Researcher: The target is a phospholipase D-like domain-containing protein from Pasteurellaceae.

Target sequence: MYKFAIFLRKDAQPNFFRNIILSTLNNSYFDKYVLCSAFFQENKFSTSSEIISALNSTRTVNIDIYGLYRGTWNKQFNQFCSNLKNYYQNSSCSTNFYKFKPNSHAKIFIARKQNLPLISIIGSSNLSAGAFADRTSKERWNQECDVVIWDDSDSSSKKIIENMLENIPSELKSFIYISNYDQTYIASDISCLDKINELENLMKNNADIYPV

Starting minibinder sequence: VSPKLEKLLDQEHKASAKTFDNSDSSKSTVNRLADETVAAADKVLEQARKDGDYYIIGFTLEAKAEIEANR

The predicted pose of the binder on its target:
């Protein structure tokens, strides 16, 4: 059964977006990841360094990277893609880089085991210092809103999300909403699994290979 | 995208690249470059609003937030 949680980031910590992504990347159970963002920061803060530290190169895994922005904003995306390609080149970790053609502001994370989308995040958070970095309340950070979606019948996915939720300070619980995914509300036979698969297929069918 | 908006976008993109390329510089240099980028972004926003270009409005507001987080 799929569940979802809505997070409003009201304080610099905890950073649920960061914690879920890094915990999921560090878990060898998953065999495929999708990362879609408008910004992949590669200066003082390095998104590629965060991924490399979490995702062991000895794993047999695919990671698909989708950039949203077109034009001259690509310099950091180029560096991000180059850093990942160079690090994972000749490893069992396969990296694929794309640019999404339609005008879109969506930020998407998907983790899969085989064909099953087990943990996903959709929301406002880019892979940038303001949204993704481990920052204190004295540093600049972004307020963000994200939805995490997971298959609660999968024990590995359930454990990742429950461990994160169990450690929430009581004063922050009012900024988190958790519910079952109820497909009867959408007046459709389409499951949450099928919707996530449709989203990824839309991305693949409307993206160009980004040469790195 | 109108020719005027395209020119303003190019100016904002160059300022932003300069800000990110110099993120290890002195605090006063980083802040000055970020201020220049925000000013360029505001010119983009003004023109994009006149053009009714809601995609560019949304993107440019998001880009401003990233510049502020990078100060």
């Amino acid at each position: 059964m799929y569940k979802f949680a809505i997070f409003l980031r009201k304080d610099a910590q905890p950073n649920f977006f960061r914690n879920i992504i890094l915990s999921t990347l560090n878990n060898s159970y998953f065999d495929k990841y999708v990362l879609c963002s408008a910004f992949f920061q590669e200066n003082k803060f390095s998104t590629s360094s965060e991924i490399i530290s979490a995702l062991n190169s000895t794993r047999t895994v695919n990671i698909d990277i989708y950039g949203l922005y077109r034009g001259t904003w690509n310099k950091q995306f180029n560096q991000f893609c180059s850093n990942l390609k160079n690090y994972y080149q000749n490893s069992s970790c396969s990296t694929n880089f794309y640019k999404f053609k339609p005008n879109s502001h969506a930020k998407i994370f998907i983790a899969r085991k085989q064909n099953l989308p087990l943990i996903s995040i959709i929301g406002s958070s880019n892979l940038s210092a303001g949204a993704f970095a481990d920052r204190t309340s004295k540093e600049r950070w972004n307020q963000e809103c994200d939805v995490v979606i997971w298959d609660d019948s999968d024990s590995s996915s359930k454990k990742i999300i429950e461990n994160m939720l169990e450690n929430i300070p009581s004063e922050l619980k009012s900024f988190i909403y958790i519910s079952n995914y109820d497909q009867t509300y959408i007046a459709s036979d389409i499951s949450c699994l099928d919707k996530i698969n449709e989203l990824e297929n839309l991305m693949k069918n409307n993206a160009d290979i980004y040469p790195v | 995208v109108s020719p005027k908006l395209e020119k303003l976008l190019d100016q904002e993109h160059k300022a932003s690249a300069k800000t990110f390329d110099n993120s290890d510089s002195s605090k006063s240099t980083v802040n000055r470059l970020a201020d220049e980028t925000v000013a360029a972004a505001d010119k983009v926003l003004e023109q994009a609003r006149k053009d009714g270009d809601y995609y560019i409005i949304g993107f440019t507001l998001e880009a401003k937030a990233e510049i502020e987080a990078n100060r």

Modeller: All structures and binding changes described here are computational predictions, not experimental observations.

Researcher: What does D24N do, in a loop of the binder?

Modeller: Computed binding goes down. D24 only grazes target K44, and the mutant has no reliable placement on the target. The negative charge may help near that lysine even without close contact. The starting design stays as the template.

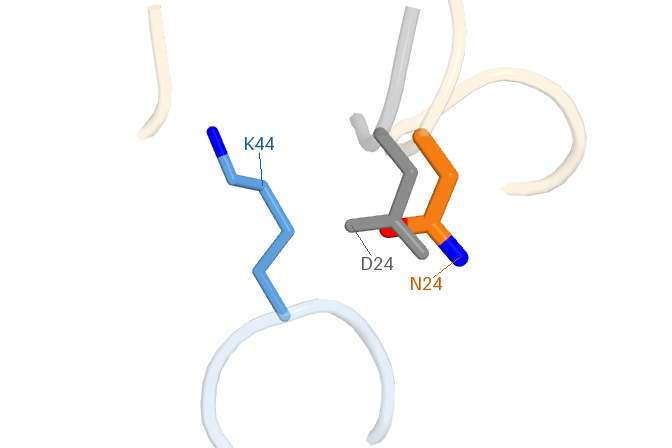
Binder mutation D24N near target K44, with the old side chain gray, the new one orange and target residues blue. Dashes in these pictures mark polar contacts in a single prediction; the text counts only contacts that most of the models share.

Researcher: And E68R, in the binder's third helix?

Modeller: The modelled interaction gets weaker. E68 forms a salt bridge with target R140. The mutant's position is uncertain, but reversing the charge probably turns attraction into repulsion.

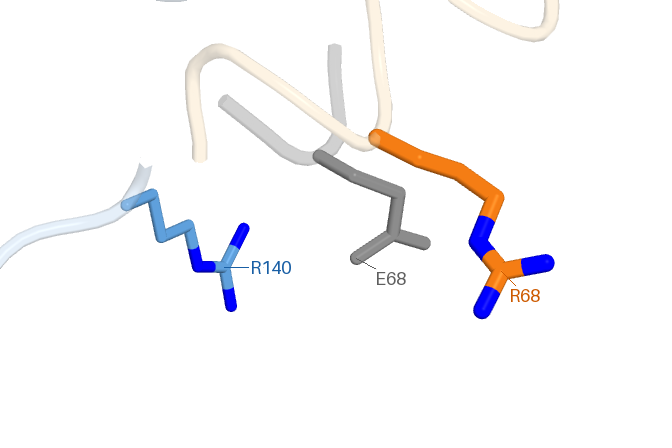
Binder mutation E68R with target R140.

Researcher: What about S16A, in the first helix?

Modeller: Computed binding is about unchanged. Serine just brushes target W73, while alanine rests against it, with no evident benefit. The template keeps serine.

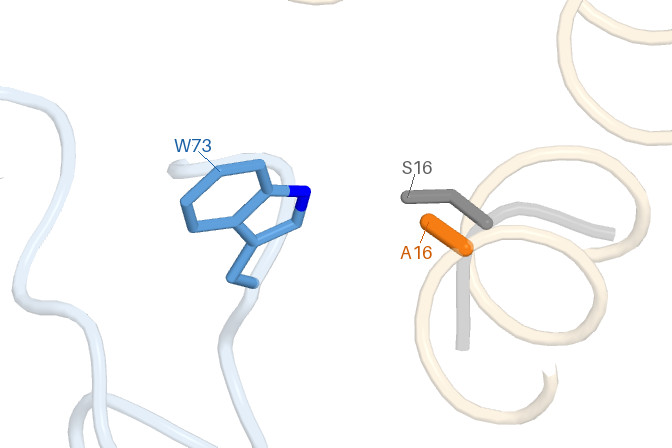
Binder mutation S16A with target W73.

Researcher: How does D21P fare, in the same helix?

Modeller: The predicted effect is strongly negative. D21 makes a salt bridge with target K75, and no dependable complex emerges with proline. Proline removes the charge and tends to disrupt helices, so either could contribute.

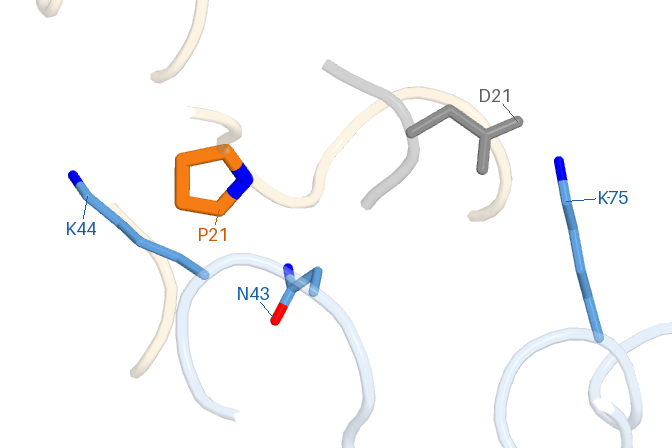
Binder mutation D21P overlaid on the template's pose, with target N43, K44 and K75.

Researcher: What happens with F59E, in the third helix?

Modeller: Computed binding drops. F59 lies against target A38, F39 and H105, whereas the mutant cannot be placed with confidence. This largely nonpolar patch is probably a poor home for a charged group.

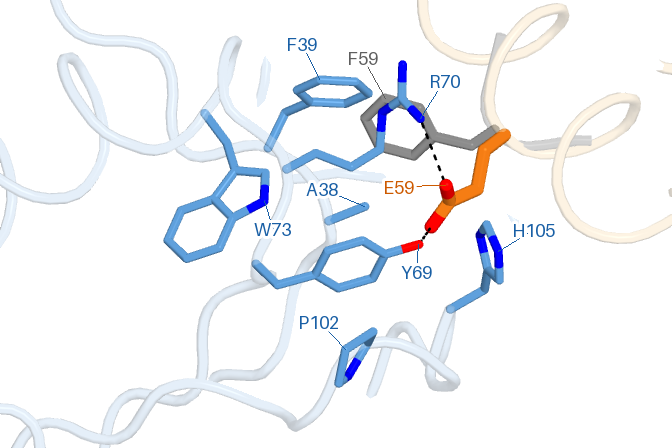
Binder mutation F59E with target residues including A38, F39 and H105.

Researcher: Suppose that helix takes E66T and A69Y together.

Modeller: The modelled interaction gets much weaker. In the template, E66 touches target F39 and hydrogen-bonds to S128, while the backbone of A69 hydrogen-bonds to target R135. The mutant's contacts are unresolved. Threonine may be too short or tyrosine too large, but this pair cannot separate them.

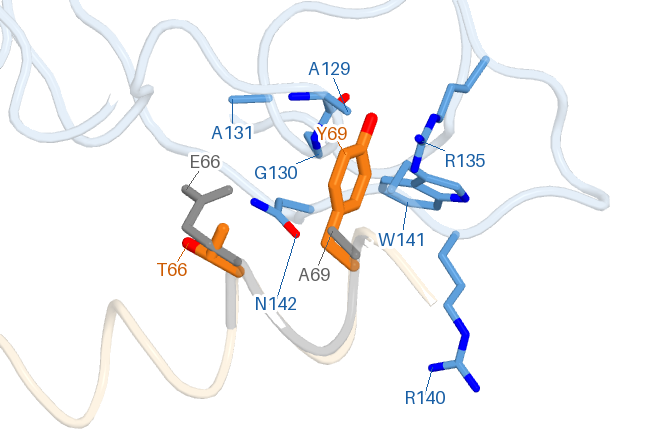
Binder mutations E66T and A69Y overlaid on the template's pose, with target residues including G130, R135 and N142.

Researcher: What does F20K do, in the first helix?

Modeller: Computed binding falls sharply. F20 nestles against target N43, W73 and Q76, and lysine yields no convincing bound arrangement. A flexible, charged side chain likely makes a poor substitute for a hydrophobic ring beside the tryptophan.

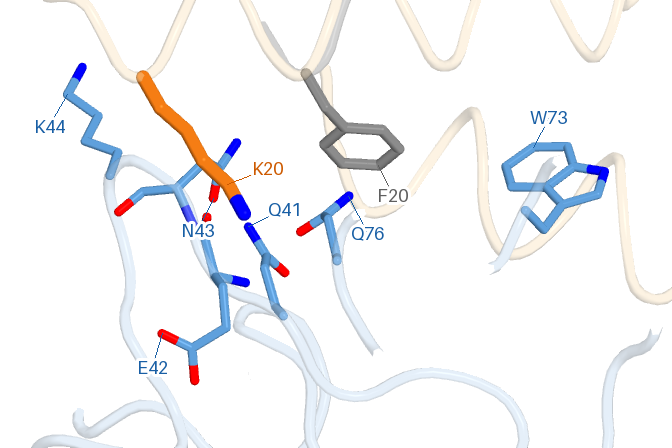
Binder mutation F20K overlaid on the template's pose, with target residues including N43, W73 and Q76.

Researcher: And N70W, at the end of the third helix?

Modeller: It has a large negative predicted effect. N70 hydrogen-bonds to target Q41 and N43. Where the mutant sits is unclear, but a bulky indole probably cannot reproduce the small amide's bonding geometry.

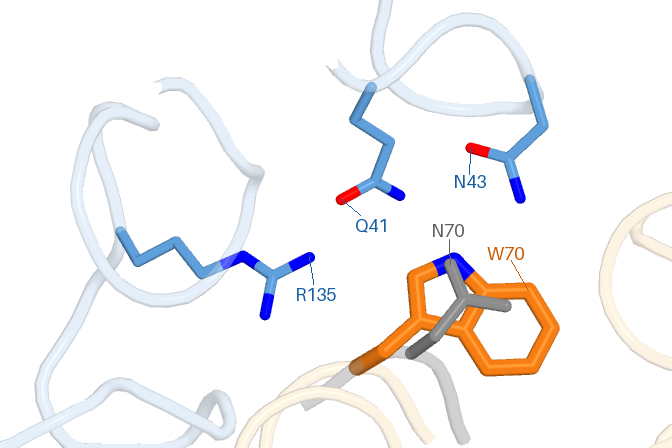
Binder mutation N70W overlaid on the template's pose, with target Q41, N43 and R135.

Researcher: What about F20L together with F59M?

Modeller: The modelled interaction gets much stronger, and this mutant becomes the template. L20 keeps the packing against target W73 and Q76, and its backbone now hydrogen-bonds to N43. M59 retains target H105 but trades A38 and F39 for G71. Binder Y55 loses its backbone hydrogen bond to target H105. More pliable hydrophobic side chains may fit better than the rings, though neither mutation can be credited alone.

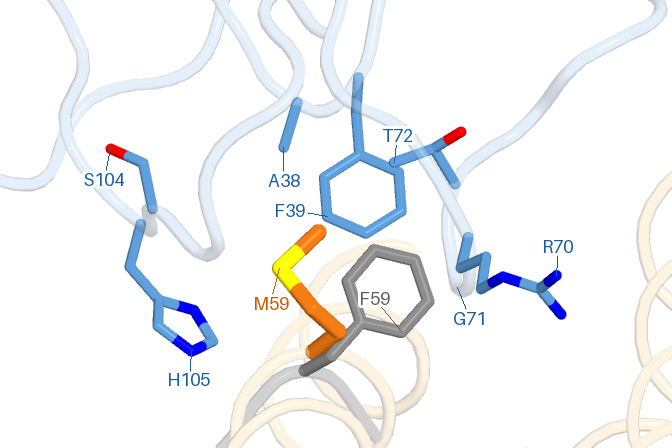
Binder mutation F59M with target residues including A38, F39, G71 and H105.

Researcher: On that template, how do L20D and A69Q fare?

Modeller: Computed binding goes down steeply. With no trustworthy complex, neither L20's contacts nor A69's backbone bond to target R135 can be confirmed. Aspartate may be too polar beside target W73, and glutamine may crowd its surroundings, but their shares are unknown.

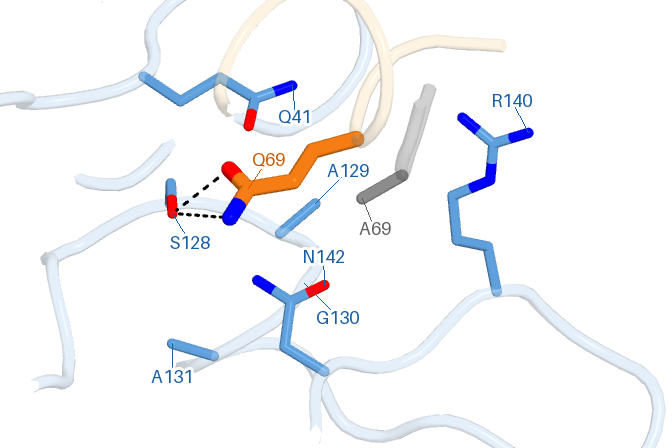
Binder mutation A69Q with target residues including S128, G130 and R140.

Researcher: What does A69Y do by itself?

Modeller: The predicted effect is strongly negative, even with E66 intact. The binder has no well-defined placement. Since A69 bonds to target R135 through its backbone, I infer that a small side chain permits a close approach that tyrosine blocks.

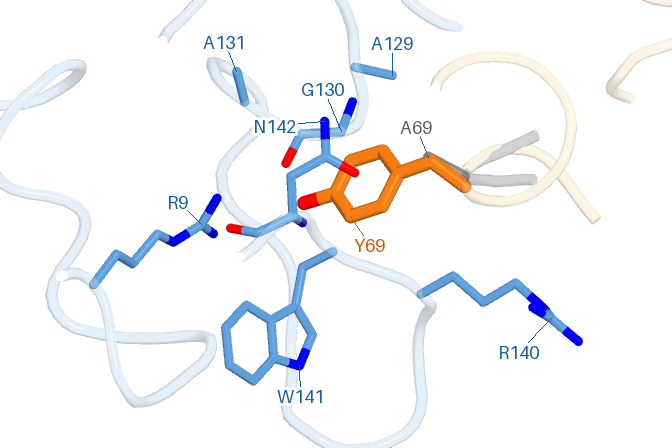
Binder mutation A69Y overlaid on the template's pose, with target residues including G130, R140 and W141.

Researcher: And E66Q?

Modeller: The modelled interaction becomes far weaker. In this template, E66 lies against target F39 and W73 and hydrogen-bonds to N126, S128 and N142. It is also near target E144, so removing its charge might seem helpful, yet glutamine gives no reliable complex. The network probably needs the carboxylate, as an amide replaces an accepting oxygen with a donor.

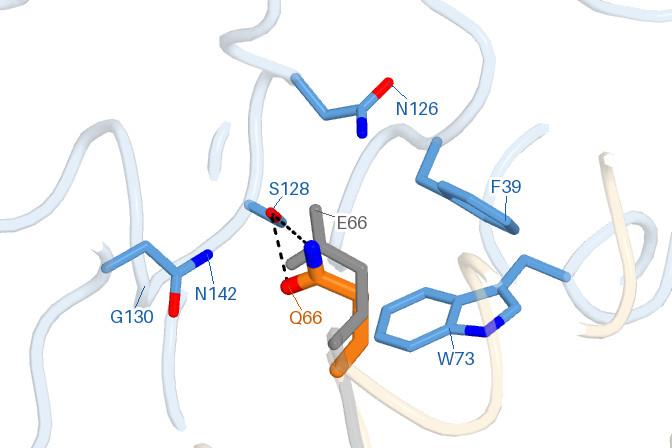
Binder mutation E66Q with target residues including N126, S128 and N142.

Researcher: How about L20Y?

Modeller: Computed binding goes down a long way. Leucine fits against target W73 and Q76, while tyrosine's contacts cannot be assigned. Phenylalanine is accommodated here in the starting design, so a ring alone is an incomplete explanation. The added hydroxyl may be hard to house.

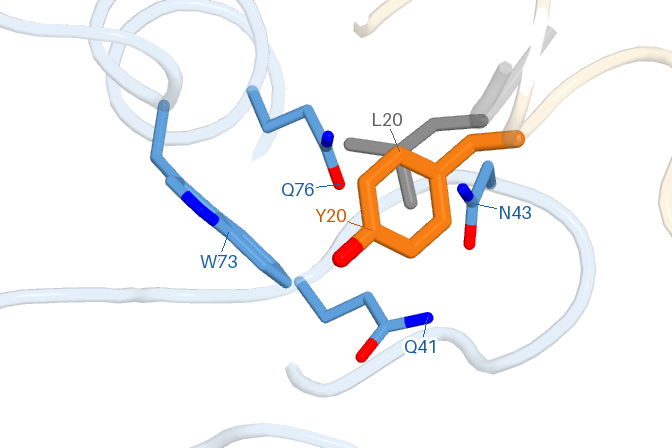
Binder mutation L20Y with target Q41, N43, W73 and Q76.

Researcher: What happens with A63W, in the third helix?

Modeller: The predicted effect is large and negative. A63 sits against target F39, and the mutant finds no clear docking position. There is probably too little room for tryptophan.

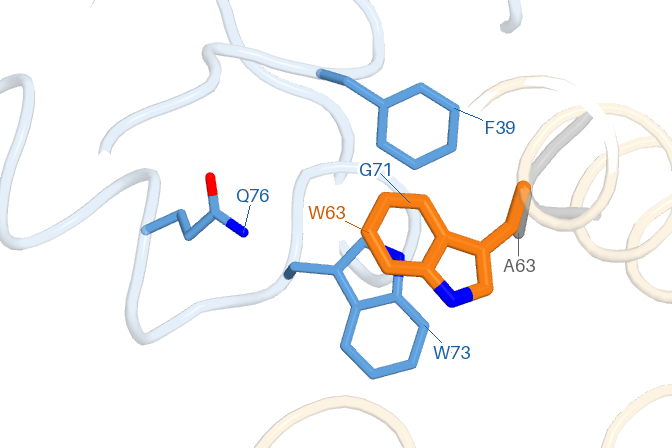
Binder mutation A63W with target F39, G71, W73 and Q76.

Researcher: And A65R, in the same helix?

Modeller: Computed binding goes up, so R65 joins the template. Alanine has no steady target contact, whereas arginine hydrogen-bonds to the backbone of target Q143, probably helped by its reach and donor groups. Elsewhere, binder E12 gains packing against target T72, and binder M59 against target L68.

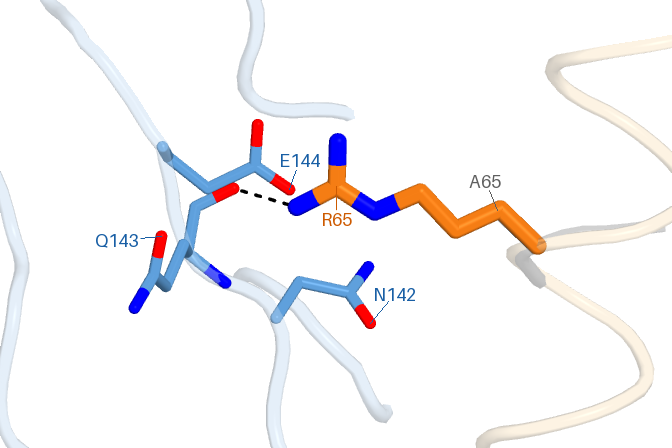
Binder mutation A65R with target N142, Q143 and E144.

Researcher: What does S16I do on this template?

Modeller: The modelled interaction gets much weaker. Serine only skims target T72 and W73. Isoleucine settles against T72, but binder E12 loses its contact there. Since alanine is neutral in the earlier mutant, branched bulk may be the problem, though the contacts do not explain so large a drop.

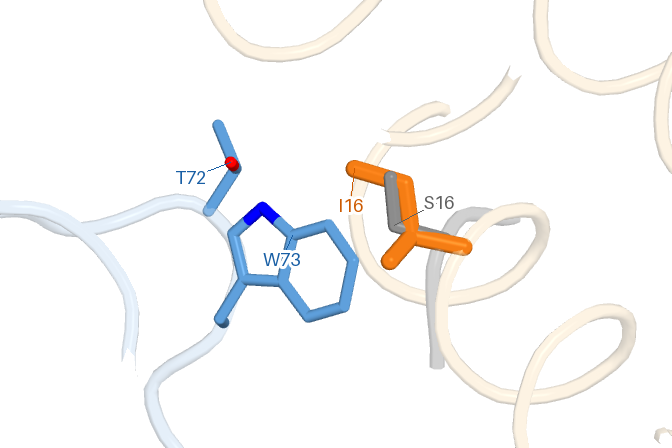
Binder mutation S16I with target T72 and W73.

Researcher: What about S23V, in the loop, together with A63S?

Modeller: The predicted effect is negative. V23 touches target N43 and K44, as serine does. S63 keeps alanine's contacts with target F39 and T72 and adds a hydrogen bond to W73, while binder H13 gains one to the backbone of target T72. These contacts do not explain the decline, and neither mutation is isolated or kept.

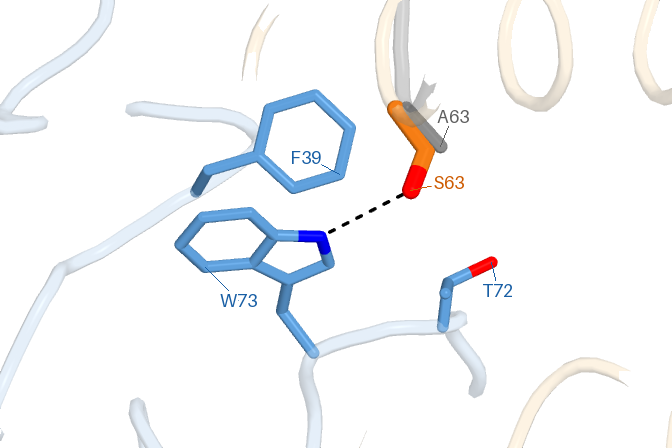
Binder mutation A63S with target F39, T72 and W73.

Researcher: Which design is best overall?

Modeller: The template carrying F20L, F59M and A65R, whose modelled interaction is much stronger than the starting design's.

Its sequence: VSPKLEKLLDQEHKASAKTLDNSDSSKSTVNRLADETVAAADKVLEQARKDGDYYIIGMTLEAKREIEANR

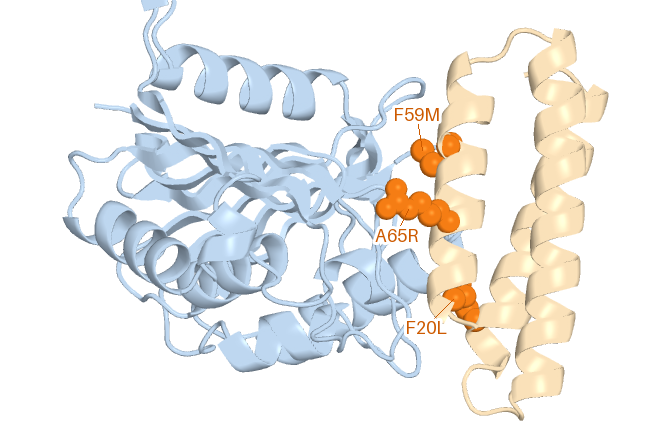
The final complex, with the target pale blue, the binder pale orange and binder L20, M59 and R65 as orange spheres.

Researcher: So what does this target want from a binder?

Modeller: The predictions favor hydrophobic side chains at binder positions 20 and 59, best as a leucine and methionine pair. In the final complex, L20 meets target W73 and Q76, and M59 meets target L68, T72 and H105.

Around these, they favor specific polar partners: D21 for target K75, E68 for target R140, D24 near target K44, N70 for target Q41 and R65 for the backbone of target Q143. Position 66 is best left as glutamate, bonding to target N126, S128 and N142. Binder Y55 against target H105 and binder E62 paired with target K107 also belong to the interface, though no mutant tests them.

Small side chains are favored at binder positions 16, 63 and 69. The predictions argue against bulk there or at 70, lysine or tyrosine at 20, glutamate at 59, proline at 21, and neutralizing or reversing the acids at 24, 66 and 68.